Q: The target is a DUF2634 domain-containing protein from Lachnospiraceae, possibly just one domain of it: MRTVIIKVDSKEAEYIERLDYERGFTKDVLQRIIESHMDDPGVVNSETFKAYQKQGVELDAQFKMAVTELEQKYIPDTLKGHKIRWNLEYKTAELKVDILCNCEIEGIK

The starting design is a 79-residue minibinder: NKITQKEFDEEIKMIFKLYRKAEKIVNKLRKKLSDEERKELMRKVRAIIFGIIVNRLKNGSSIEDAIKELKRIIKRMAQ

Computed backbone of the complex, before any changes:
Amino acid sequence: MRTVIIKVDSKEAEYIERLDYERGFTKDVLQRIIESHMDDPGVVNSETFKAYQKQGVELDAQFKMAVTELEQKYIPDTLKGHKIRWNLEYKTAELKVDILCNCEIEGIK
Amino acid sequence: NKITQKEFDEEIKMIFKLYRKAEKIVNKLRKKLSDEERKELMRKVRAIIFGIIVNRLKNGSSIEDAIKELKRIIKRMAQ
């Protein structure tokens, strides 16, 4: 499996990392509250609970949008036509693009 | 034991406030820890935050004291 490494702006990577952590925490905490109070449905009808649930939806949307913008900015069009998967490594600010096909791609062995 | 609406709202607000502080502290460890190590540390931090909130409710500890305790725990876990 061939892997292409693309350096991205560190501030953009840090922003995405913060969204990733906040959205994950928000989802996990709300789920733990539901599980801890399964016998009391009034808990999930709390306006405070609903406010944090809405915040979680907004964080998830912001994260997905930021990831889409990063993909559009940094991943070359020559790769987008092929089966790829990628992840962003936050510490190094590197997009690691795995090429899942045996396709001939210009400049890639 | 059933909690009041006021106690529940306070609990939720405290949990998110403590997590936000913990996330900032763990972010300062970017140079020392890998992405996977920081992710695992944050998972452990979530469990610890629930413990701190329970102790605060029982003992009346201030939110500032809870933050100090969280900082000590995170630093020890990162060693």

How does it sit on the target?

A: Two binder helices make most of the contacts. On the first, Phe8, Ile12, Ile15 and Phe16 cover a hydrophobic target surface that includes Phe25, Val29, Ile33, Phe49 and Tyr52. On the second, Phe50 lies against target Arg32. Binder Arg20, Arg30, Arg38 and Arg46 form salt bridges with the target's acidic Glu17, Glu22 and Asp28. All structures and binding effects here are predicted, not measured.

Q: With that binder as the template, what does Phe8Tyr/Asp9Glu/Phe16His/Arg38Leu do?

A: It brings a large predicted loss. The variant makes two interface phenylalanines more polar, lengthens the aspartate that hydrogen-bonds to target Ser46 and Thr48, and removes a partner of target Glu17. It cannot be placed reliably, so the cause stays uncertain.

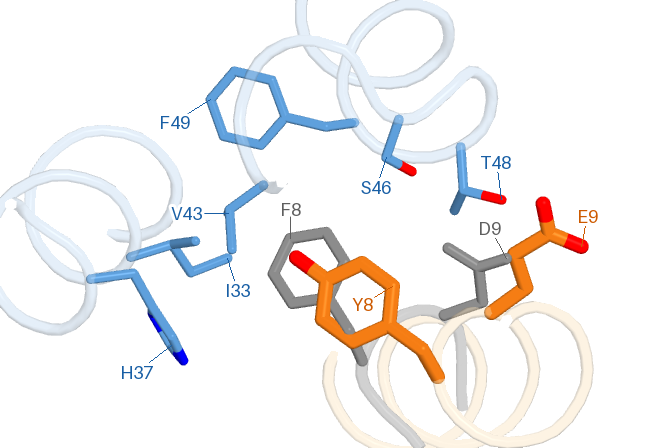
Phe8Tyr/Asp9Glu overlaid on the template's pose, with old side chains gray, new ones orange and target residues, including Ile33, Thr48 and Phe49, blue. Only one of the repeated predictions is pictured each time, with dashes for its possible hydrogen bonds; only those that persist from model to model count as bonds in the text.

Q: What about Asp9Met/Phe50Gln?

A: It is predicted to be neutral, and the template stays. Binder Met9 trades the aspartate's hydrogen bonds for packing against target Ala51 and Tyr52, while Gln50 stays on target Arg32 and hydrogen-bonds to target Ser36. The pose also changes, making these trades hard to weigh.

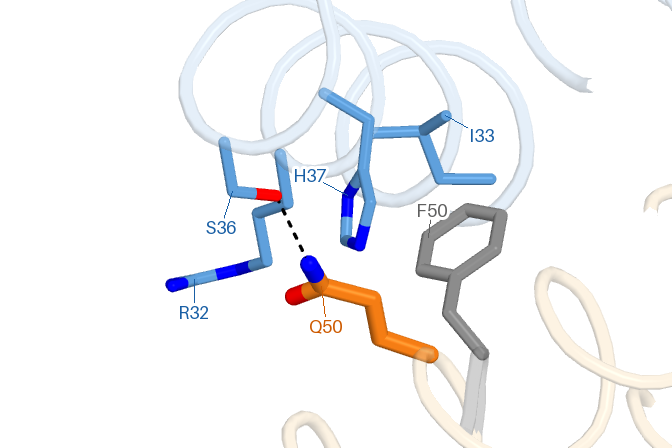
Phe50Gln near target Arg32 and Ser36, with the old binder overlaid on the new pose.

Q: And Asp9Gly/Phe16His/Lys31Arg/Asp35Ser?

A: The calculation disfavors it, and no dependable pose emerges. In the template, binder Asp35 hydrogen-bonds to the backbone of target Tyr90 and Lys91, whereas binder Lys31 is peripheral. Phe16His recurs from the first variant, hinting that its hydrophobic surroundings suit a polar ring poorly.

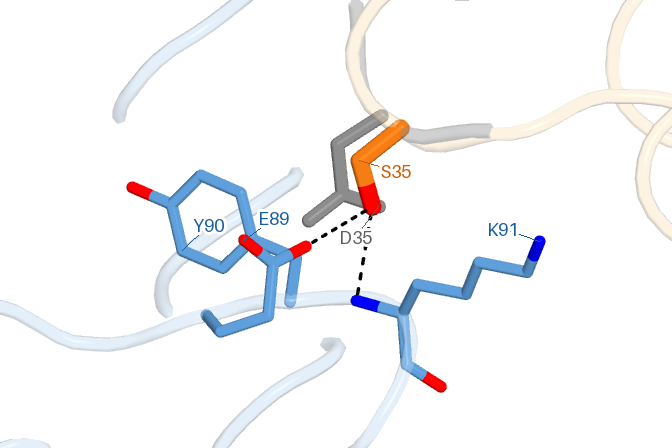
Asp35Ser beside target Glu89, Tyr90 and Lys91.

Q: How does Phe8Lys/Asp9Glu/Lys39Met/Arg46Met fare?

A: It is predicted to be strongly deleterious, and its placement is uncertain. Putting a charge where binder Phe8 meets target Ile33, Val43 and Phe49 is a plausible cost, though Met46 also cannot form the arginine's salt bridge to target Asp28.

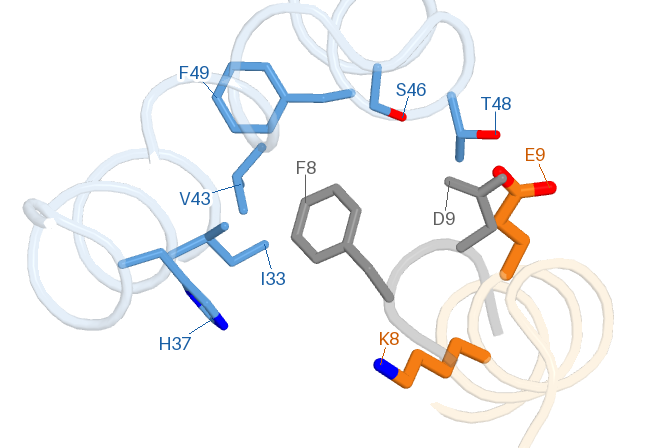
Phe8Lys/Asp9Glu overlaid on the template's pose, near target Ile33, Val43, Thr48 and Phe49.

Q: What comes of Tyr19Phe/Ala47Glu?

A: A predicted gain, making this the template. Binder Tyr19 hydrogen-bonds to the backbone of target Tyr21 and touches Phe25; without the hydroxyl, the ring rests against target Tyr21, Glu22 and Phe25. On the binder's second helix, Glu47 forms a salt bridge with target Arg32, which alanine hardly reaches. Either change could be responsible.

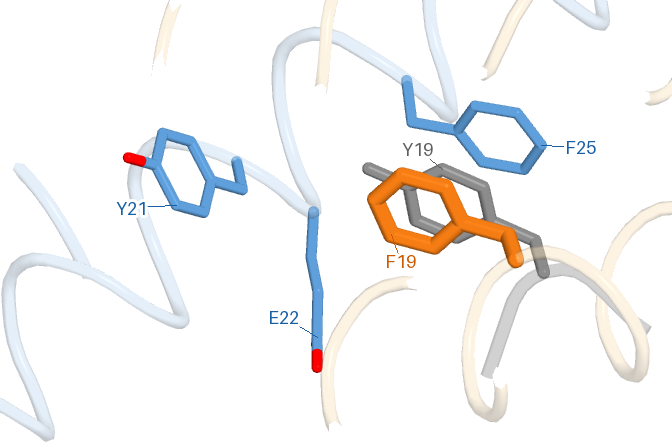
Tyr19Phe with target Tyr21, Glu22 and Phe25.

Q: And Phe50Leu alone?

A: It is favored by the calculation and carried forward. Leucine keeps the ring's contacts with target Val29 and Arg32 and adds Asp28, while binder Ile53 reaches target Val29. The smaller, branched side chain probably fits this helix face better. Binder Glu47 loses its salt bridge here, suggesting that the pairing is dispensable.

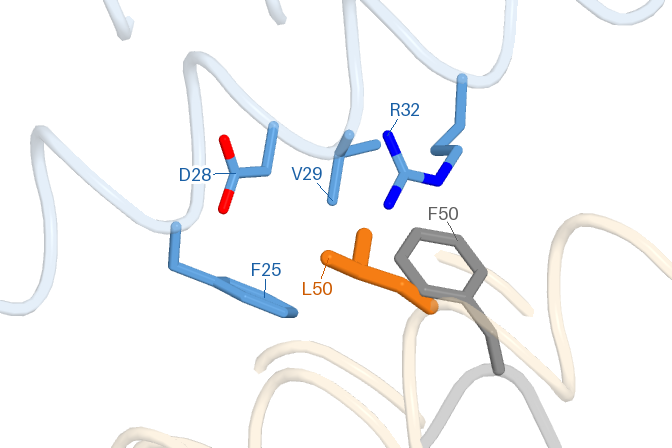
Phe50Leu with target Phe25, Asp28, Val29 and Arg32.

Q: What does Gln5Asp/Phe8Leu/Asp9Asn/Glu23Leu do?

A: It is predicted to be beneficial and becomes the template. Where binder Gln5 only grazes target Ser46, Asp5 hydrogen-bonds to target Thr48 and the backbone of Glu47 and Thr48. Binder Leu8 keeps target Ile33 and adds Thr48, which binder Asn9 still touches without the old hydrogen bond. Binder Leu23 meets target Tyr21 and removes a negative charge near target Glu22. The new bonds and reduced repulsion may both help, but neither is isolated.

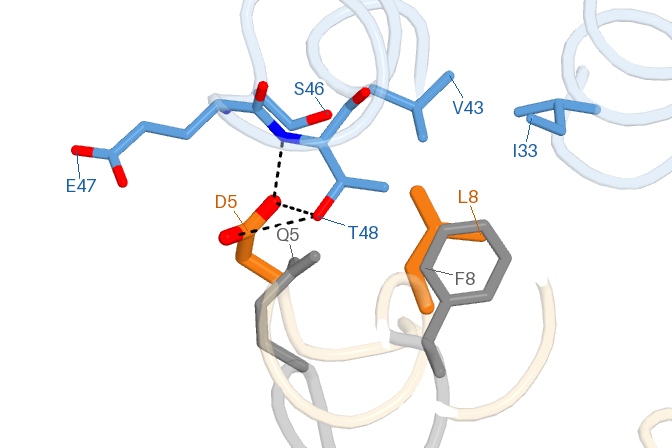
Gln5Asp/Phe8Leu near target Ile33, Glu47 and Thr48.

Q: How about Ile3Phe/Phe19Leu/Lys32Ala/Arg38Ile?

A: The predicted loss is large. Binder position 3 lets go of target His37, position 38 loses its salt bridge to target Glu17, and position 19 keeps only target Phe25. Binder Lys32 is marginal to begin with, so the other substitutions are likelier causes.

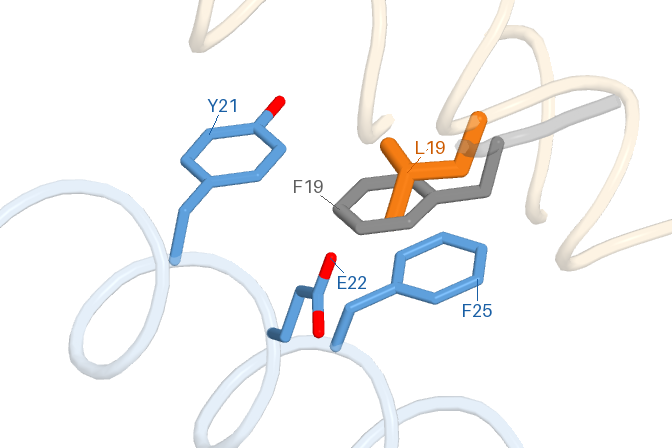
Phe19Leu with target Tyr21, Glu22 and Phe25.

Q: And Asp5Met/Leu50Lys?

A: This pair is predicted to be deleterious. Binder Met5 touches target Val43 but gives up the hydrogen bonds around target Thr48. Binder Lys50 finds no stable contact, perhaps because its charge is ill suited to leucine's place against target Phe25 and Val29.

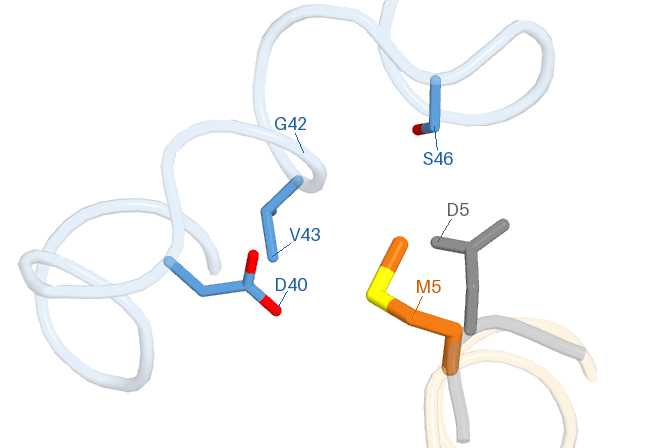
Asp5Met near target Val43 and Ser46, with the old binder overlaid on the new pose.

Q: What happens with Phe19Trp/Leu33Phe?

A: The calculation strongly disfavors it. Binder Trp19 retains target Tyr21 and Phe25 but loses Glu22, and the backbone hydrogen bond from binder Lys39 to target Tyr21 disappears. Binder loop position 33 only brushes target Lys91 either way, so tryptophan's bulk is the more plausible problem.

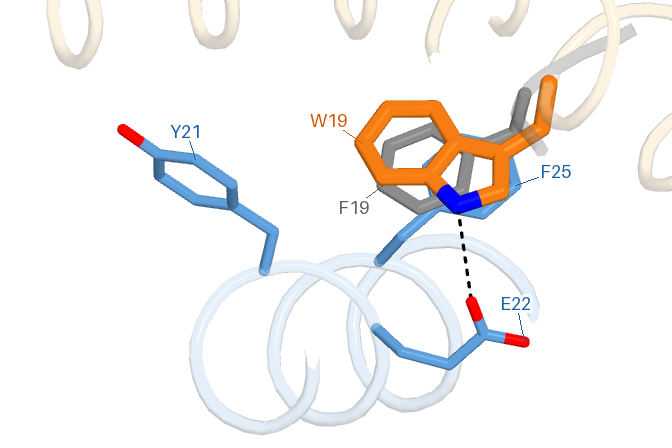
Phe19Trp with target Tyr21, Glu22 and Phe25.

Q: And Arg46Ser alone?

A: It is predicted to be neutral and is not kept. Serine still touches target Phe25 but drops the salt bridge to target Asp28. That bridge may be worth little, as is common where water competes for the charges, or a new contact between binder Leu57 and target His37 may compensate.

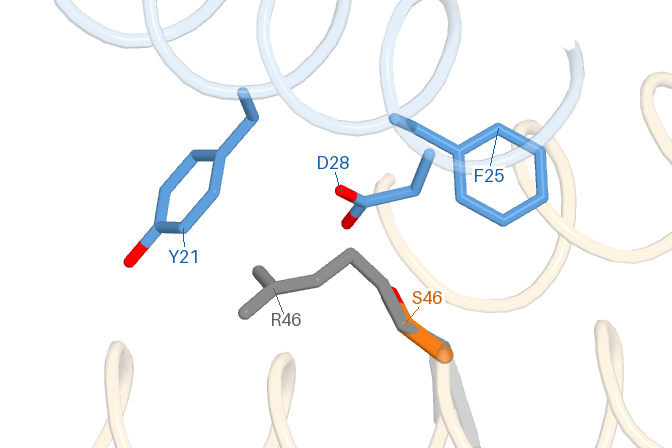
Arg46Ser with target Tyr21, Phe25 and Asp28.

Q: What about Lys2His/Leu8Ile/Ile15Met/Arg38Gln?

A: A large predicted loss, despite added contacts: binder His2 hydrogen-bonds to target Asp40, Ile8 reaches target Val43, and Met15 reaches target Val29. However, binder Gln38 offers target Glu17 only a neutral hydrogen bond in place of a salt bridge, and binder Asp5 loses its backbone bond to target Thr48. These costs may outweigh the additions.

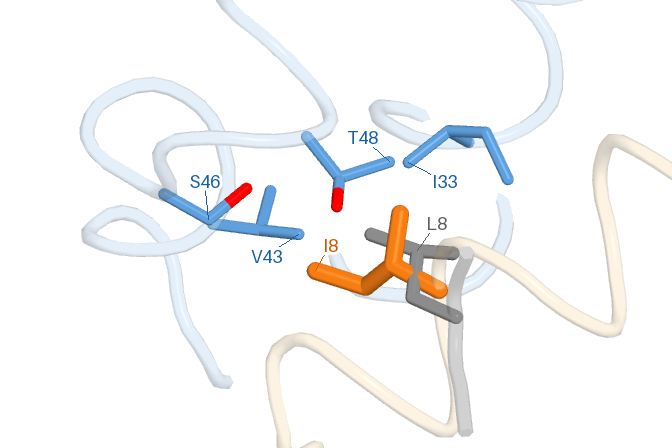
Leu8Ile with target Ile33, Val43 and Thr48.

Q: How does Ile3Arg/Ile12Ala fare?

A: It is predicted to be strongly deleterious. Binder position 3 leaves target His37. Binder Ile12 spans target Val29, Ile33 and Tyr52, whereas alanine reaches only the tyrosine, probably leaving a gap in the hydrophobic center of the interface.

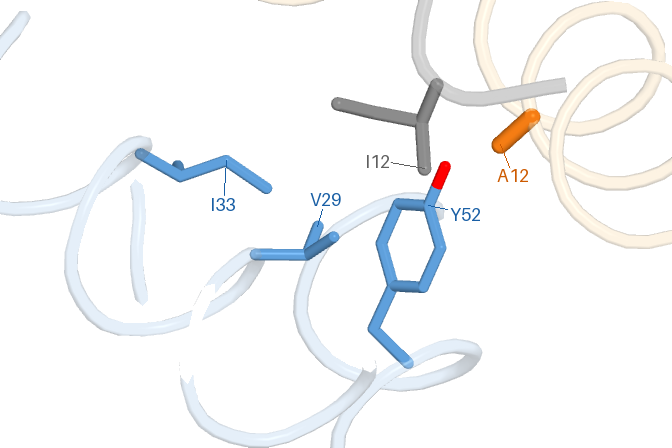
Ile12Ala with target Val29, Ile33 and Tyr52.

Q: And Arg38Lys/Lys39Glu?

A: The calculation gives a large loss. Binder Lys38 still pairs with target Glu17, but binder Arg30 switches from that residue to target Glu14, and binder Glu39 loses the backbone bond to target Tyr21. An added acid near this acidic surface may be costly, or lysine may replace arginine imperfectly.

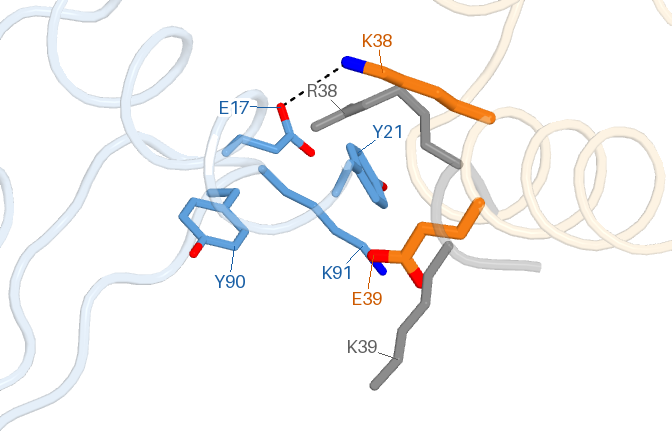
Arg38Lys/Lys39Glu near target Glu17 and Tyr21.

Q: What does Ser34Asp/Lys39Arg do?

A: There is no appreciable predicted change, so the template stands. Binder loop position 34 remains at the fringe, by target Lys91. Binder Arg39 lacks the backbone bond to target Tyr21, while binder Val54 and Leu57 pick up target Arg32 and His37, respectively.

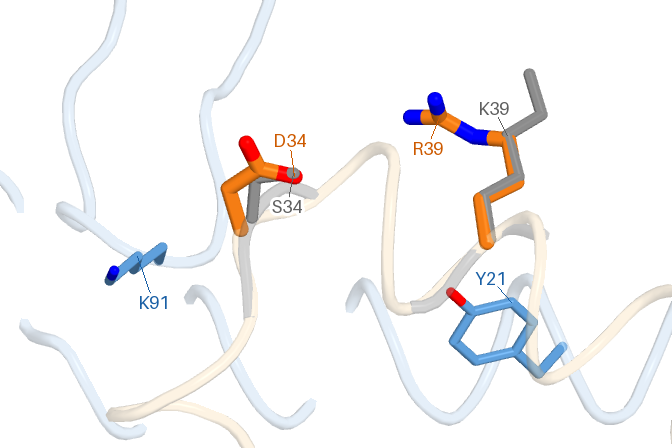
Ser34Asp/Lys39Arg near target Tyr21 and Lys91.

Q: And Lys2His/Arg38Asn/Leu50Gln/Val54Gln?

A: It is strongly disfavored by the calculation. Binder His2 hydrogen-bonds to target Asp40, and Asn38 exchanges the salt bridge for hydrogen bonds to target Glu17 and Tyr21. Both glutamines hardly reach the target, a small change at binder position 54 but the end of broad packing at 50. Polar amides seem poor replacements for that charge and packing.

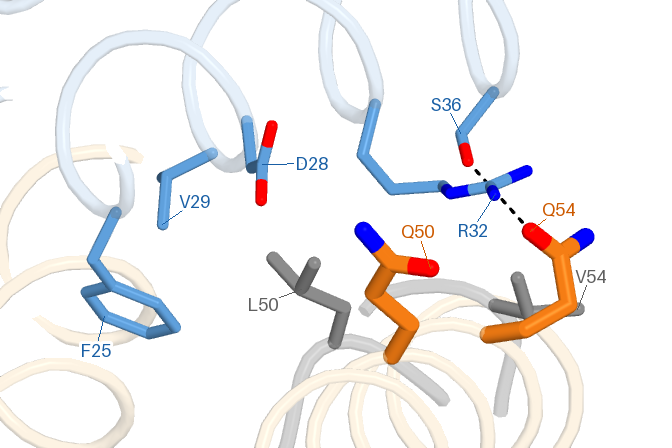
Leu50Gln/Val54Gln near target Phe25, Val29, Arg32 and Ser36.

Q: What comes of Met42Ser/Arg56Val?

A: A large predicted loss. Binder Ser42 keeps methionine's contact with target Tyr21 and adds a hydrogen bond, and position 56 has no lasting target contact either way. Binder Ile12 and Leu23 lose some packing, but other contacts appear, leaving no clear explanation.

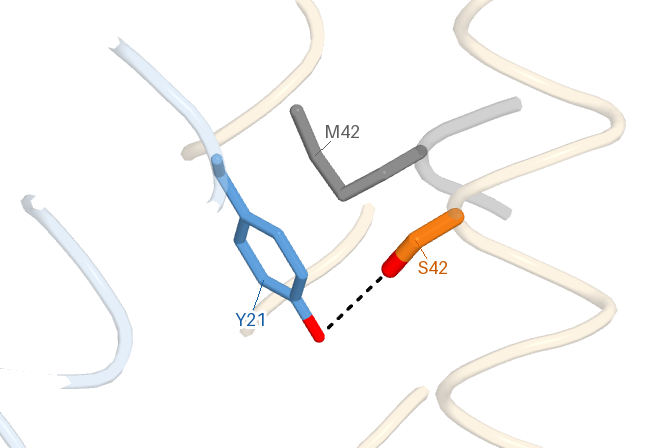
Met42Ser beside target Tyr21.

Q: How about Ile15Gly/Lys39Arg?

A: It is predicted to be beneficial and becomes the template. Binder Gly15 largely withdraws from target Phe25, while Arg39 retains the backbone bond to target Tyr21. Binder Asp5, Arg30 and Val54 gain packing as some other contacts fade. Lys39Arg also appears in a neutral variant, so removing bulk at 15 may let the helices settle, but glycine usually destabilizes helices and the reason remains unclear.

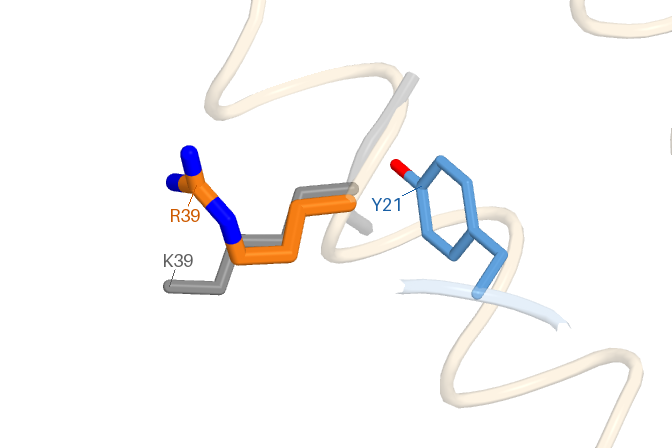
Lys39Arg beside target Tyr21.

Q: And Val54Ala?

A: It gives a predicted loss. Valine on the binder's second helix rests against target Arg32 and Ser36; alanine just skims the arginine, and binder Leu57 loses target His37. This position apparently needs more nonpolar bulk than a methyl group.

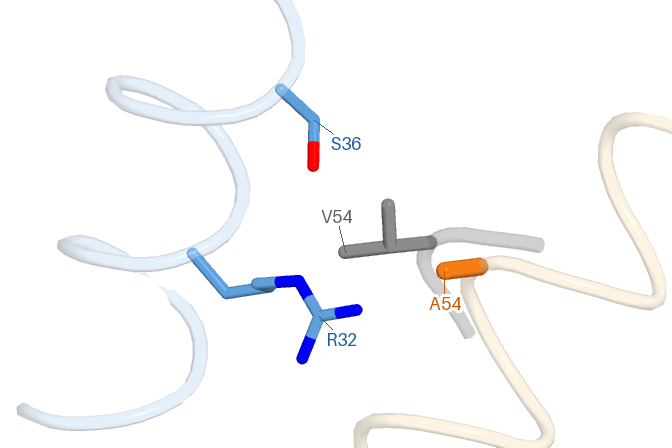
Val54Ala with target Arg32 and Ser36.

Q: Which design comes out best overall?

A: The template carrying Gln5Asp/Phe8Leu/Asp9Asn/Ile15Gly/Tyr19Phe/Glu23Leu/Lys39Arg/Ala47Glu/Phe50Leu, with a large predicted gain over the start and a confidently modelled interface. Its sequence is: NKITDKELNEEIKMGFKLFRKALKIVNKLRKKLSDEERRELMRKVREIILGIIVNRLKNGSSIEDAIKELKRIIKRMAQ

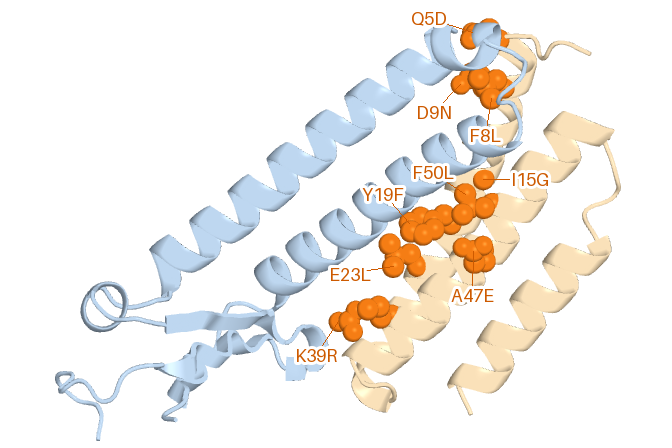
The whole final complex, with the target pale blue, the binder pale orange and side chains that differ from the start as orange spheres.

Q: So what does this target want from a binder?

A: The predictions favor a closely fitted nonpolar face over target Tyr21, Phe25, Val29, Ile33 and Tyr52. The binder supplies Leu8, Ile12, Phe16, Phe19 and Leu23 from one helix and Leu50 from the other, with Val54 extending the face to target Arg32 and Ser36. Of these, only Leu50 and Val54 are supported by single substitutions.

Around that face, the favored designs use binder Asp5 to hydrogen-bond with target Glu47 and Thr48, and binder Arg30 and Arg38 to pair with target Glu17. Every variant replacing Arg38 is strongly disfavored, always alongside other substitutions, whereas the salt bridge from binder Arg46 appears optional.

On the binder, the predictions argue against shrinking 12 or 54, putting lysine at 8, histidine at 16 or an acid at 39, and replacing Leu50 with a polar residue. At 19 they favor phenylalanine over variants carrying leucine or tryptophan, suggesting that fit matters more than sheer hydrophobic size.